Reading a minibinder interface on cyclic pyranopterin monophosphate synthase

The target, cyclic pyranopterin monophosphate synthase: MTRPSHLDDAGQARMVDVGAKDITHRTARAACRVACSPATVRLIADGRLPKGDVVAIARIAGIQAAKRTSDLIPLCHAVSLTHVHIDVDVEPDAGTVDIVADAHATDRTGVEMEALTAAAVAALTVYDMVKSVESGVRITDLRLVDKTGGASGDWHEDHTHDRSAVGEPARQVAARRDSDCAGPMRSSPE

The starting minibinder, 90 residues long: SMSPSEKAHDAAFRKVFKDNGVDPEVAEESMKHLRRGFEGLVDGENSDVTAKDFKGLVKYLFDNGKIPVSKKVLKDMQAAIQAEMDRAAQ

Structure prediction before any mutation:
Amino acid sequence: MTRPSHLDDAGQARMVDVGAKDITHRTARAACRVACSPATVRLIADGRLPKGDVVAIARIAGIQAAKRTSDLIPLCHAVSLTHVHIDVDVEPDAGTVDIVADAHATDRTGVEMEALTAAAVAALTVYDMVKSVESGVRITDLRLVDKTGGASGDWHEDHTHDRSAVGEPARQVAARRDSDCAGPMRSSPE
Amino acid sequence: SMSPSEKAHDAAFRKVFKDNGVDPEVAEESMKHLRRGFEGLVDGENSDVTAKDFKGLVKYLFDNGKIPVSKKVLKDMQAAIQAEMDRAAQ
Repeated sequence: MTRPSHLDDAGQARMVDVGAKDITHRTARAACRVACSPATVRLIADGRLPKGDVVAIARIAGIQAAKRTSDLIPLCHAVSLTHVHIDVDVEPDAGTVDIVADAHATDRTGVEMEALTAAAVAALTVYDMVKSVESGVRITDLRLVDKTGGASGDWHEDHTHDRSAVGEPARQVAARRDSDCAGPMRSSPE
Repeated sequence: SMSPSEKAHDAAFRKVFKDNGVDPEVAEESMKHLRRGFEGLVDGENSDVTAKDFKGLVKYLFDNGKIPVSKKVLKDMQAAIQAEMDRAAQ
């Protein structure tokens, strides 16, 4: 299938029918980064922001957002979340707040949107709590890191592909080939 | 509807407000913000929110004028959170 299953043949949105899928234990991890000045991140680390404890509030907001994902993303099914965990890593010297969200469920559909929503809303909460001391804060690199338990198998991001020159193929297959896969990824050797 | 843990936190906060003579209208408005902030989090069944996180939430609401009570009431509310979280961990 070359088109996402949430679209019909005319390209219109529709919710995926999950009734035929197995109930399994499913996990997903998402990450993102909040970039601000080192001085602002030091205020976060020291607990000196006017609005209070940024880490605690970001964790709370992200966990609540994971549980409300089907209310926010119109084509997502409600899922039976069994656990949501959020790490907020404050790096003053780097000028970053790194967020990782883990979601777990026992359900017929995966939880990647719950993890992504949790990370995104945690990041928005950091933004909101620091905006009085710094304009131009950026939220970057919102992405899925991995997922497990789906019928199509586990998925893990290829970090070298995400940050290296585009066009590097998926690694060599058994025999050399001159052609690449879709896009720049086809490799010559097998 | 509220879970047993949510009801316990609600009752504990209301007791703190009553014991400190908080104006009933202030108490009800404060409880509105507290319920929203704690919704779905105190069950413990599907999140790892800590007592520190919940104390931070109450402090956040206090600092931003959503629960206009005294610092003594704030401290009593945070102690009540710790007591309820300790009991739930038993």

The target site centers on a helix bearing hydrophobic Ala56, Ile57, Ile60 and Ile63 among polar Arg59, Gln64 and Lys67. It also takes in a strand from Thr82 to His85, a loop around Lys51, and Met129. The binder meets it with its second and third helices and the loop between them. All structures here are computed, and every verdict on binding comes from a prediction rather than a measurement.

Problem 1. Binder Leu57, in the third helix, rests against target Ile57 and Ile60. What does Leu57→Val do?

Solution. Predicted affinity decreases, so leucine stays. Valine reaches target Ile60 but not Ile57, and some polar contacts shift in the binder loop. The shorter side chain probably covers too little of the hydrophobic patch.

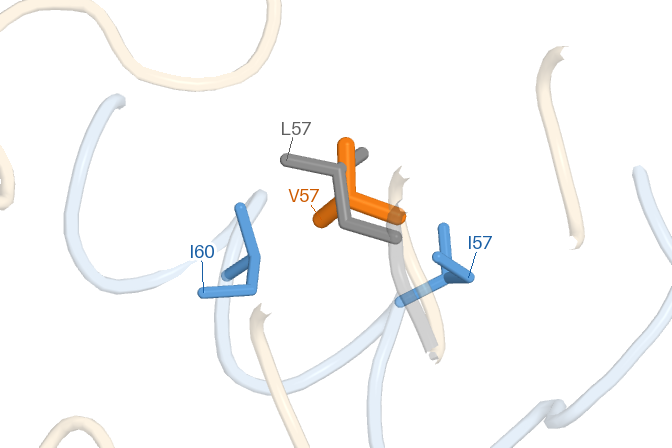
Leu57→Val beside target Ile57 and Ile60, with the old side chain gray, the new one orange and target residues blue. In every panel, a dashed line is a polar contact in that particular model; only those that persist from model to model count as bonds in the text.

Problem 2. Binder Ser5, in the first helix, has no lasting contact with the target. How does Ser5→Gly compare?

Solution. It ranks better and is carried forward. Glycine makes no lasting contact either. A salt bridge appears elsewhere, between binder Lys52 and target Asp53, but nothing at the edited position explains the result.

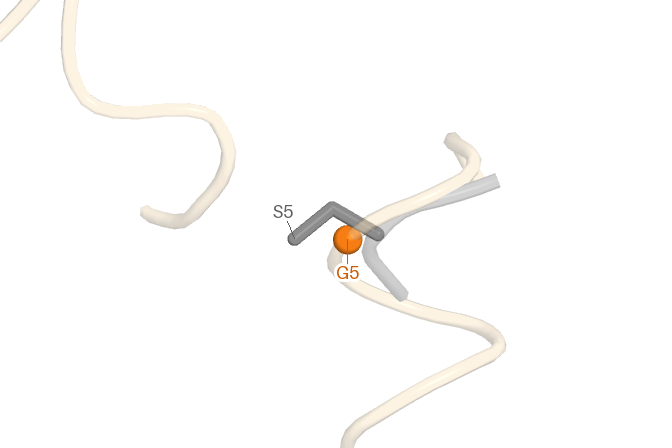
Ser5→Gly, with no target residue near enough to draw.

Problem 3. Ser47, in the binder loop, lies against target Ile63. What follows from Ser47→Asp?

Solution. The ranking hardly moves, and serine is retained. Aspartate forms a salt bridge with target Lys67 and a hydrogen bond to the backbone of target Val84. These may offset the loss of the Ile63 contact and of binder Lys52's bridge.

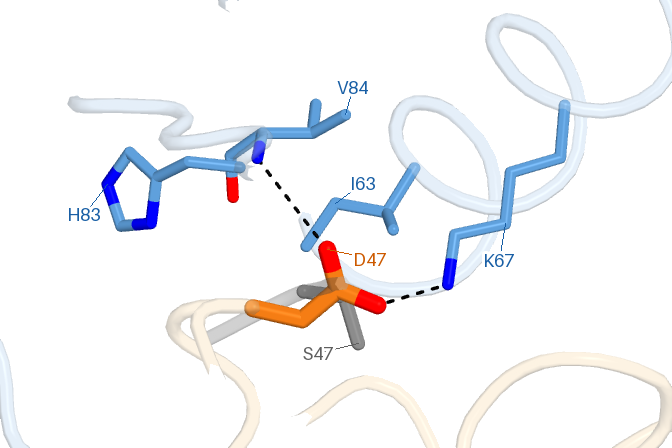
Ser47→Asp near target Ile63, Lys67, His83 and Val84, with the old binder overlaid on the new pose.

Problem 4. Binder Leu57 spans target Ile57 and Ile60. How does Leu57→Met fare?

Solution. Predicted affinity is about the same, so leucine remains. Flexible, hydrophobic methionine reaches both isoleucines and seems to do the same job. Binder Lys52's bridge again disappears without a net penalty, suggesting that it matters little.

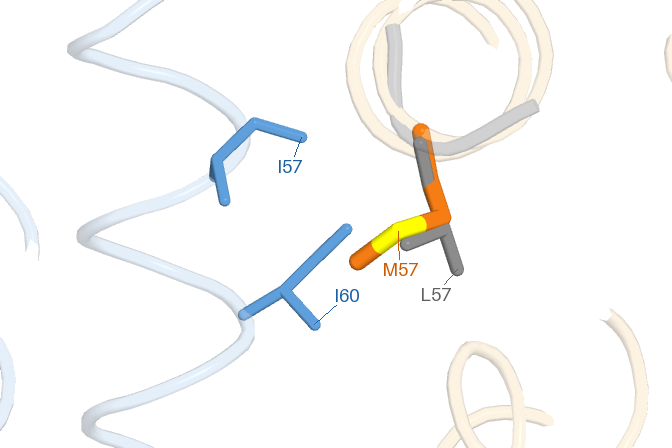
Leu57→Met beside target Ile57 and Ile60.

Problem 5. In the binder loop, Leu41 touches target Ile60, Ile63 and Gln64, while Asn46 pairs backbone to backbone with target Val84. Binder Asp63, in the third helix, has no regular partner. What does Leu41→Val + Asn46→Ile + Asp63→Leu bring?

Solution. A large predicted gain makes this the best design so far. Val41 still touches target Ile60 and Ile63. Ile46 keeps the backbone pairing and adds packing against target Lys67 and Thr82, plausibly because a beta-branched side chain suits a strand-like pose. Leu63 grazes target Pro50, Lys51 and Gly52, and binder Asn64 now hydrogen-bonds to the Lys51 backbone. This round cannot divide the credit among the edits.

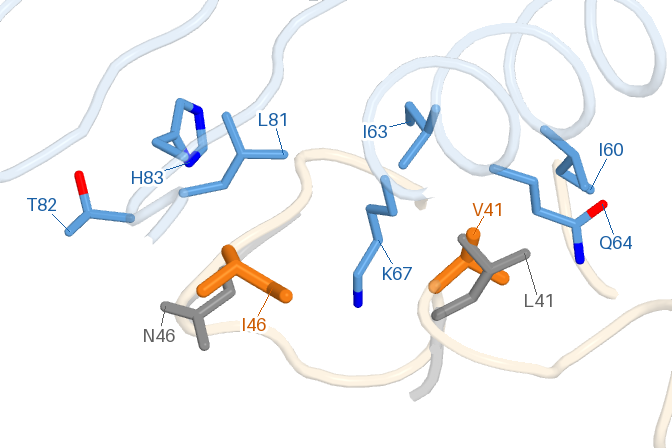
Asn46→Ile and Leu41→Val among target Ile60, Ile63, Gln64, Lys67 and Thr82.

Problem 6. Binder Ile46 contacts target Lys67, Thr82 and Val84. In the third helix, binder Asp53 lies against target Ala56 and forms a salt bridge with target Arg59, while binder Leu57 covers target Ile57 and Ile60. What happens with Ile46→Val + Asp53→Glu + Leu57→Ala?

Solution. The calculation strongly disfavors the set, and it is dropped. Val46 touches more of the target strand and Glu53 keeps the salt bridge, but Ala57 scarcely reaches the isoleucines. Lost packing there is a likely cause, echoing round 1, though the other edits may contribute.

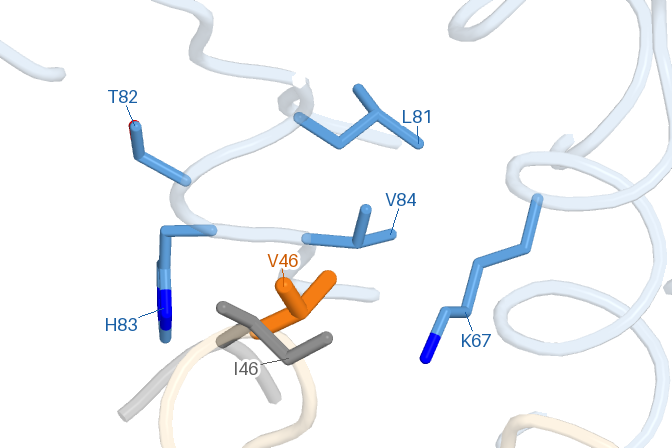
Ile46→Val with target Lys67, Leu81, Thr82, His83 and Val84.

Problem 7. Binder Val41 meets target Ile60 and Ile63, binder Leu57 meets target Ile57 and Ile60, and binder Asn64 bonds to the target Lys51 backbone. Where does Val41→Asn + Leu57→Phe + Asn64→Asp rank?

Solution. It ranks far worse, and none of it is kept. Asn41 only skims the target helix, Phe57 touches both of leucine's partners, and Asp64 forms a salt bridge with target Lys51. Binder Gly37 loses its hydrogen bond to target Gln64. A polar amide may suit the hydrophobic patch poorly, but its effect is not isolated.

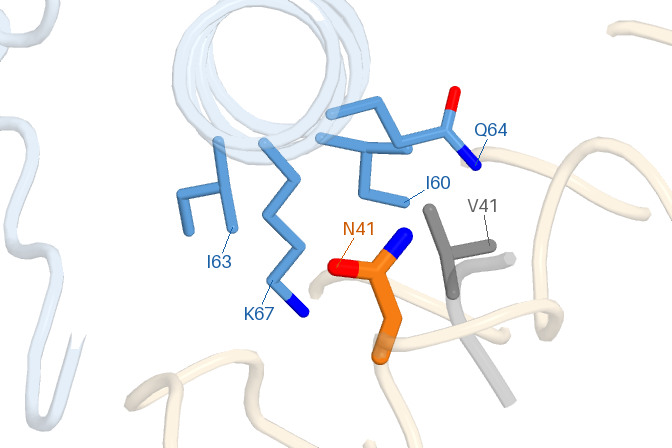
Val41→Asn near target Ile60, Ile63, Gln64 and Lys67.

Problem 8. Binder Arg36, in the second helix, and Glu39, in the loop, bond through their backbones to target Gln64, and Glu39 also pairs with target Arg68. Binder Glu45 brushes target Thr82 and His83. What is the effect of Arg36→Lys + Glu39→Ile + Glu45→Phe?

Solution. The result is a predicted loss, so the edits are set aside. The backbone bonds survive, but Ile39 cannot form the Arg68 salt bridge, and Phe45 remains only lightly in touch. Trading charged residues for poorly buried hydrophobic ones may be the cost.

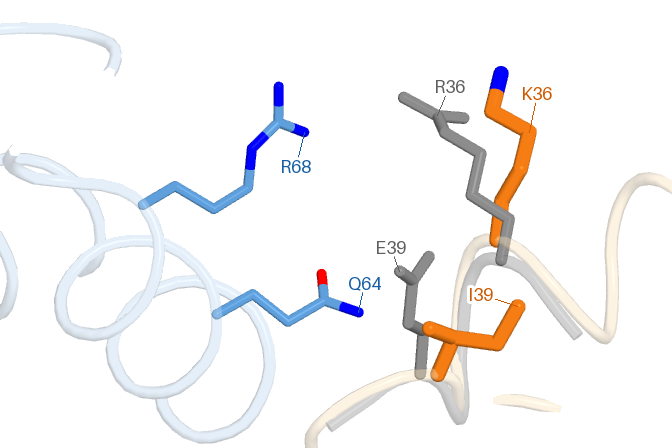
Glu39→Ile and Arg36→Lys with target Gln64 and Arg68.

Problem 9. Binder Asn64, in the third helix, hydrogen-bonds to the backbone of target Lys51. What does Asn64→Asp do alone?

Solution. Predicted affinity decreases, and asparagine stays. A salt bridge to Lys51 replaces the backbone bond. Aspartate lacks the amide's hydrogen-bond donor, and a charge pair with a flexible lysine is probably a poor substitute.

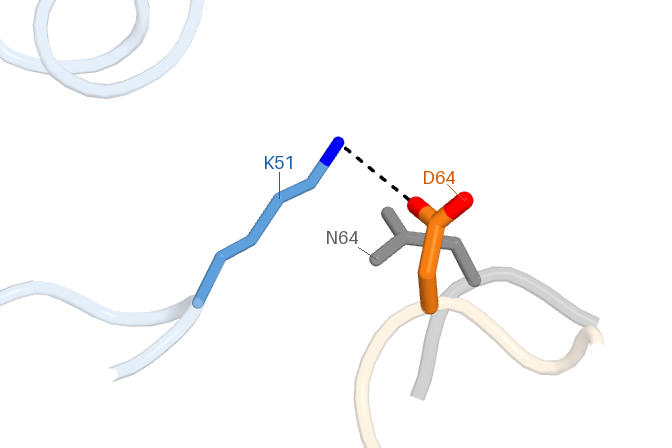
Asn64→Asp beside target Lys51.

Problem 10. Binder Leu57 sits on target Ile57 and Ile60. What about Leu57→Phe by itself?

Solution. This edit is disfavored by the calculation and left out. The ring contacts both isoleucines, but the bond from binder Gly37 to target Gln64 vanishes, as in round 7. Its rigid bulk may shift how the binder sits.

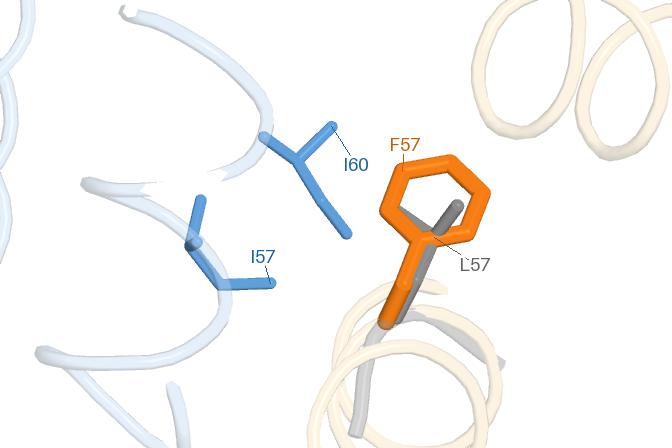
Leu57→Phe beside target Ile57 and Ile60.

Problem 11. Binder Val41 lies against target Ile60 and Ile63. How does the reversal Val41→Leu compare?

Solution. The two rank about level, and valine is kept. Leucine adds contact with target Gln64, yet either side chain seems adequate. The predicted gain in round 5 therefore probably comes from Asn46→Ile, Asp63→Leu or both.

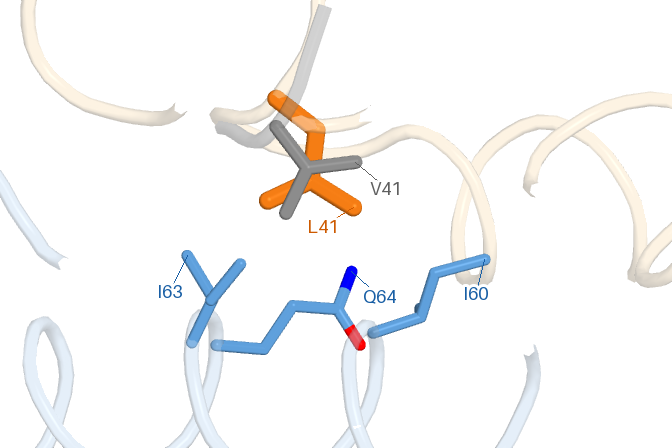
Val41→Leu with target Ile60, Ile63 and Gln64.

Problem 12. Binder Phe54, in the third helix, makes no persistent target contact. What comes of Phe54→Leu?

Solution. Predicted affinity increases, and this becomes the best design so far. Leu54 only brushes target Ile60, but binder Ile46, Ser47 and Asp53 gain contacts with target His83, Lys67 and Ile60, respectively. Meanwhile binder Val41 leaves target Ile63, and Ile46 leaves Lys67. The smaller side chain may act indirectly, letting the loop and helix settle differently.

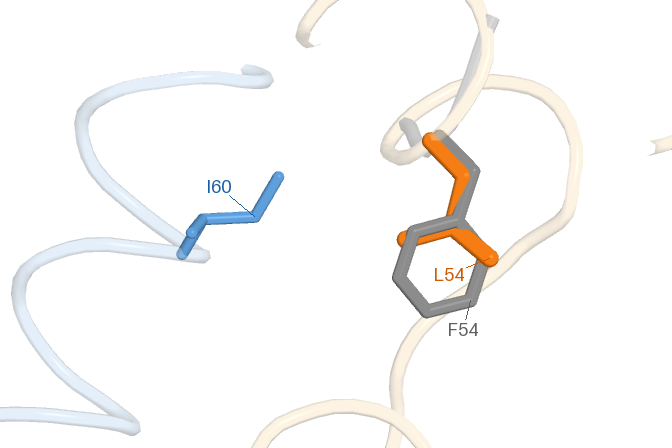
Phe54→Leu near target Ile60.

Problem 13. Binder Asp53 nestles against target Ala56, Arg59 and Ile60, forming a salt bridge with the arginine. How does Asp53→Trp fare?

Solution. The predicted loss is large, and aspartate stays. The variant cannot be placed reliably, so its contacts are unknown. Tryptophan removes the charge that complements Arg59 and is probably too bulky for this spot.

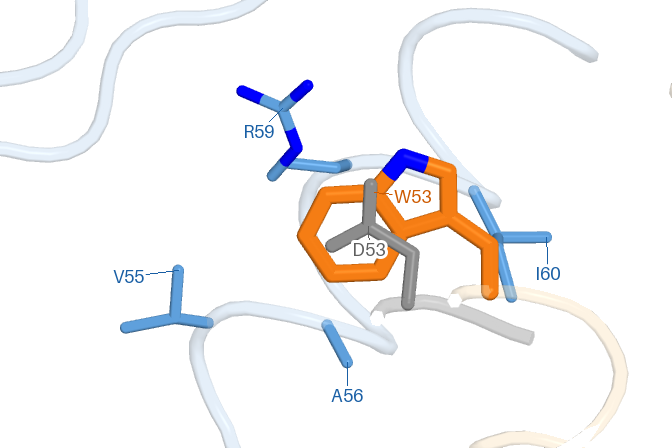
Asp53→Trp with target Val55, Ala56, Arg59 and Ile60.

Problem 14. Binder Ile46 touches target Thr82 and bonds through its backbone to target His83 and Val84. Binder Asp53 meets target Ala56, Arg59 and Ile60, and binder Leu63 grazes the target's Lys51 loop. What does Ile46→His + Asp53→Glu + Leu63→Asp do?

Solution. The variant ranks worse and is not adopted. His46 touches and hydrogen-bonds to target Thr82 but gives up both of the other strand bonds. Glu53 holds the salt bridge with less packing, and Asp63 makes no lasting contact. Weaker strand pairing is a plausible reason, though any of the edits could contribute.

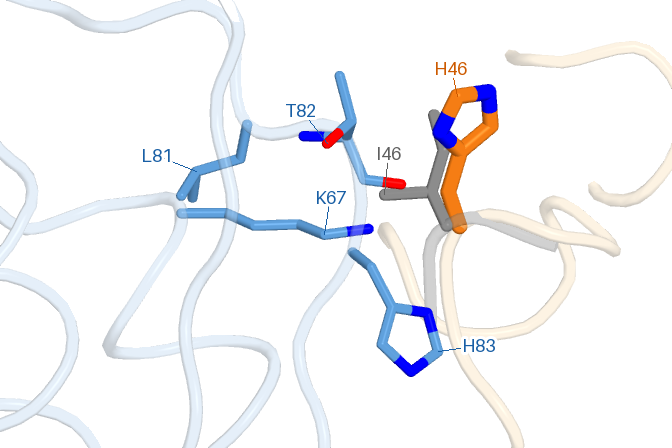
Ile46→His near target Lys67, Leu81, Thr82 and His83.

Problem 15. Binder Leu54 lightly touches target Ile60. What happens with Leu54→Asp?

Solution. Predicted affinity decreases sharply, so leucine remains. No dependable pose emerges. A charge at this probably sheltered position may disturb the binder's own packing or its approach to Ile60.

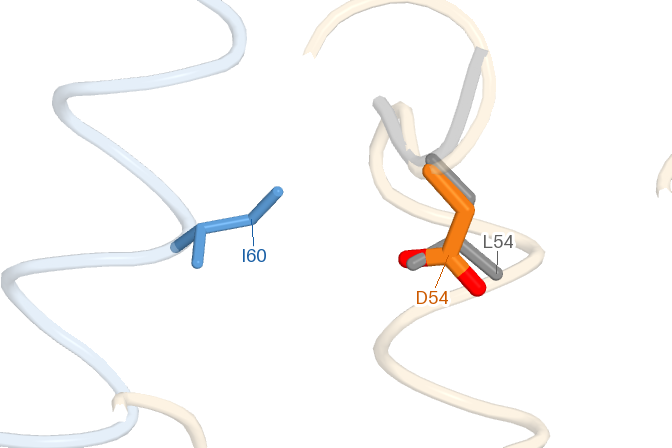
Leu54→Asp near target Ile60, with the variant overlaid on the earlier design's pose.

The best design overall comes from round 12. It carries Ser5→Gly + Leu41→Val + Asn46→Ile + Phe54→Leu + Asp63→Leu, ranks far better than the start, and has a confidently predicted interface.

Its sequence: SMSPGEKAHDAAFRKVFKDNGVDPEVAEESMKHLRRGFEGVVDGEISDVTAKDLKGLVKYLFLNGKIPVSKKVLKDMQAAIQAEMDRAAQ

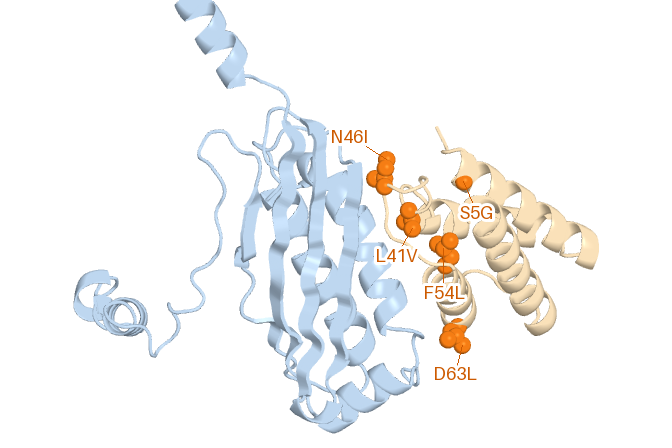
The final complex, with the target pale blue, the binder pale orange and side chains that differ from the start as orange spheres.

Against this target, the predictions favor medium-sized hydrophobic side chains over the isoleucine patch: leucine or methionine at binder position 57, valine or leucine at 41, and leucine at the edge of the interface at 54. Binder Tyr60, never varied, extends this cover to target Lys51 and Met129.

Around the patch, the favored design sets binder Asp53 against target Arg59 and binder Asn64 against the target Lys51 backbone. The backbone of binder residues 36 to 40 engages target Gln64 and Lys67, while binder Ile46 and Asp48 pair with the target strand at Val84. Binder Ile46 and Leu63 are supported only jointly, position 47 accepts serine or aspartate, and the preference for Gly5 is unexplained.

In the binder, the predictions argue against valine or phenylalanine at 57, tryptophan at 53, and aspartate at 54 or 64. They favor keeping close packing and backbone hydrogen bonds, and a new salt bridge does not by itself ensure a predicted gain.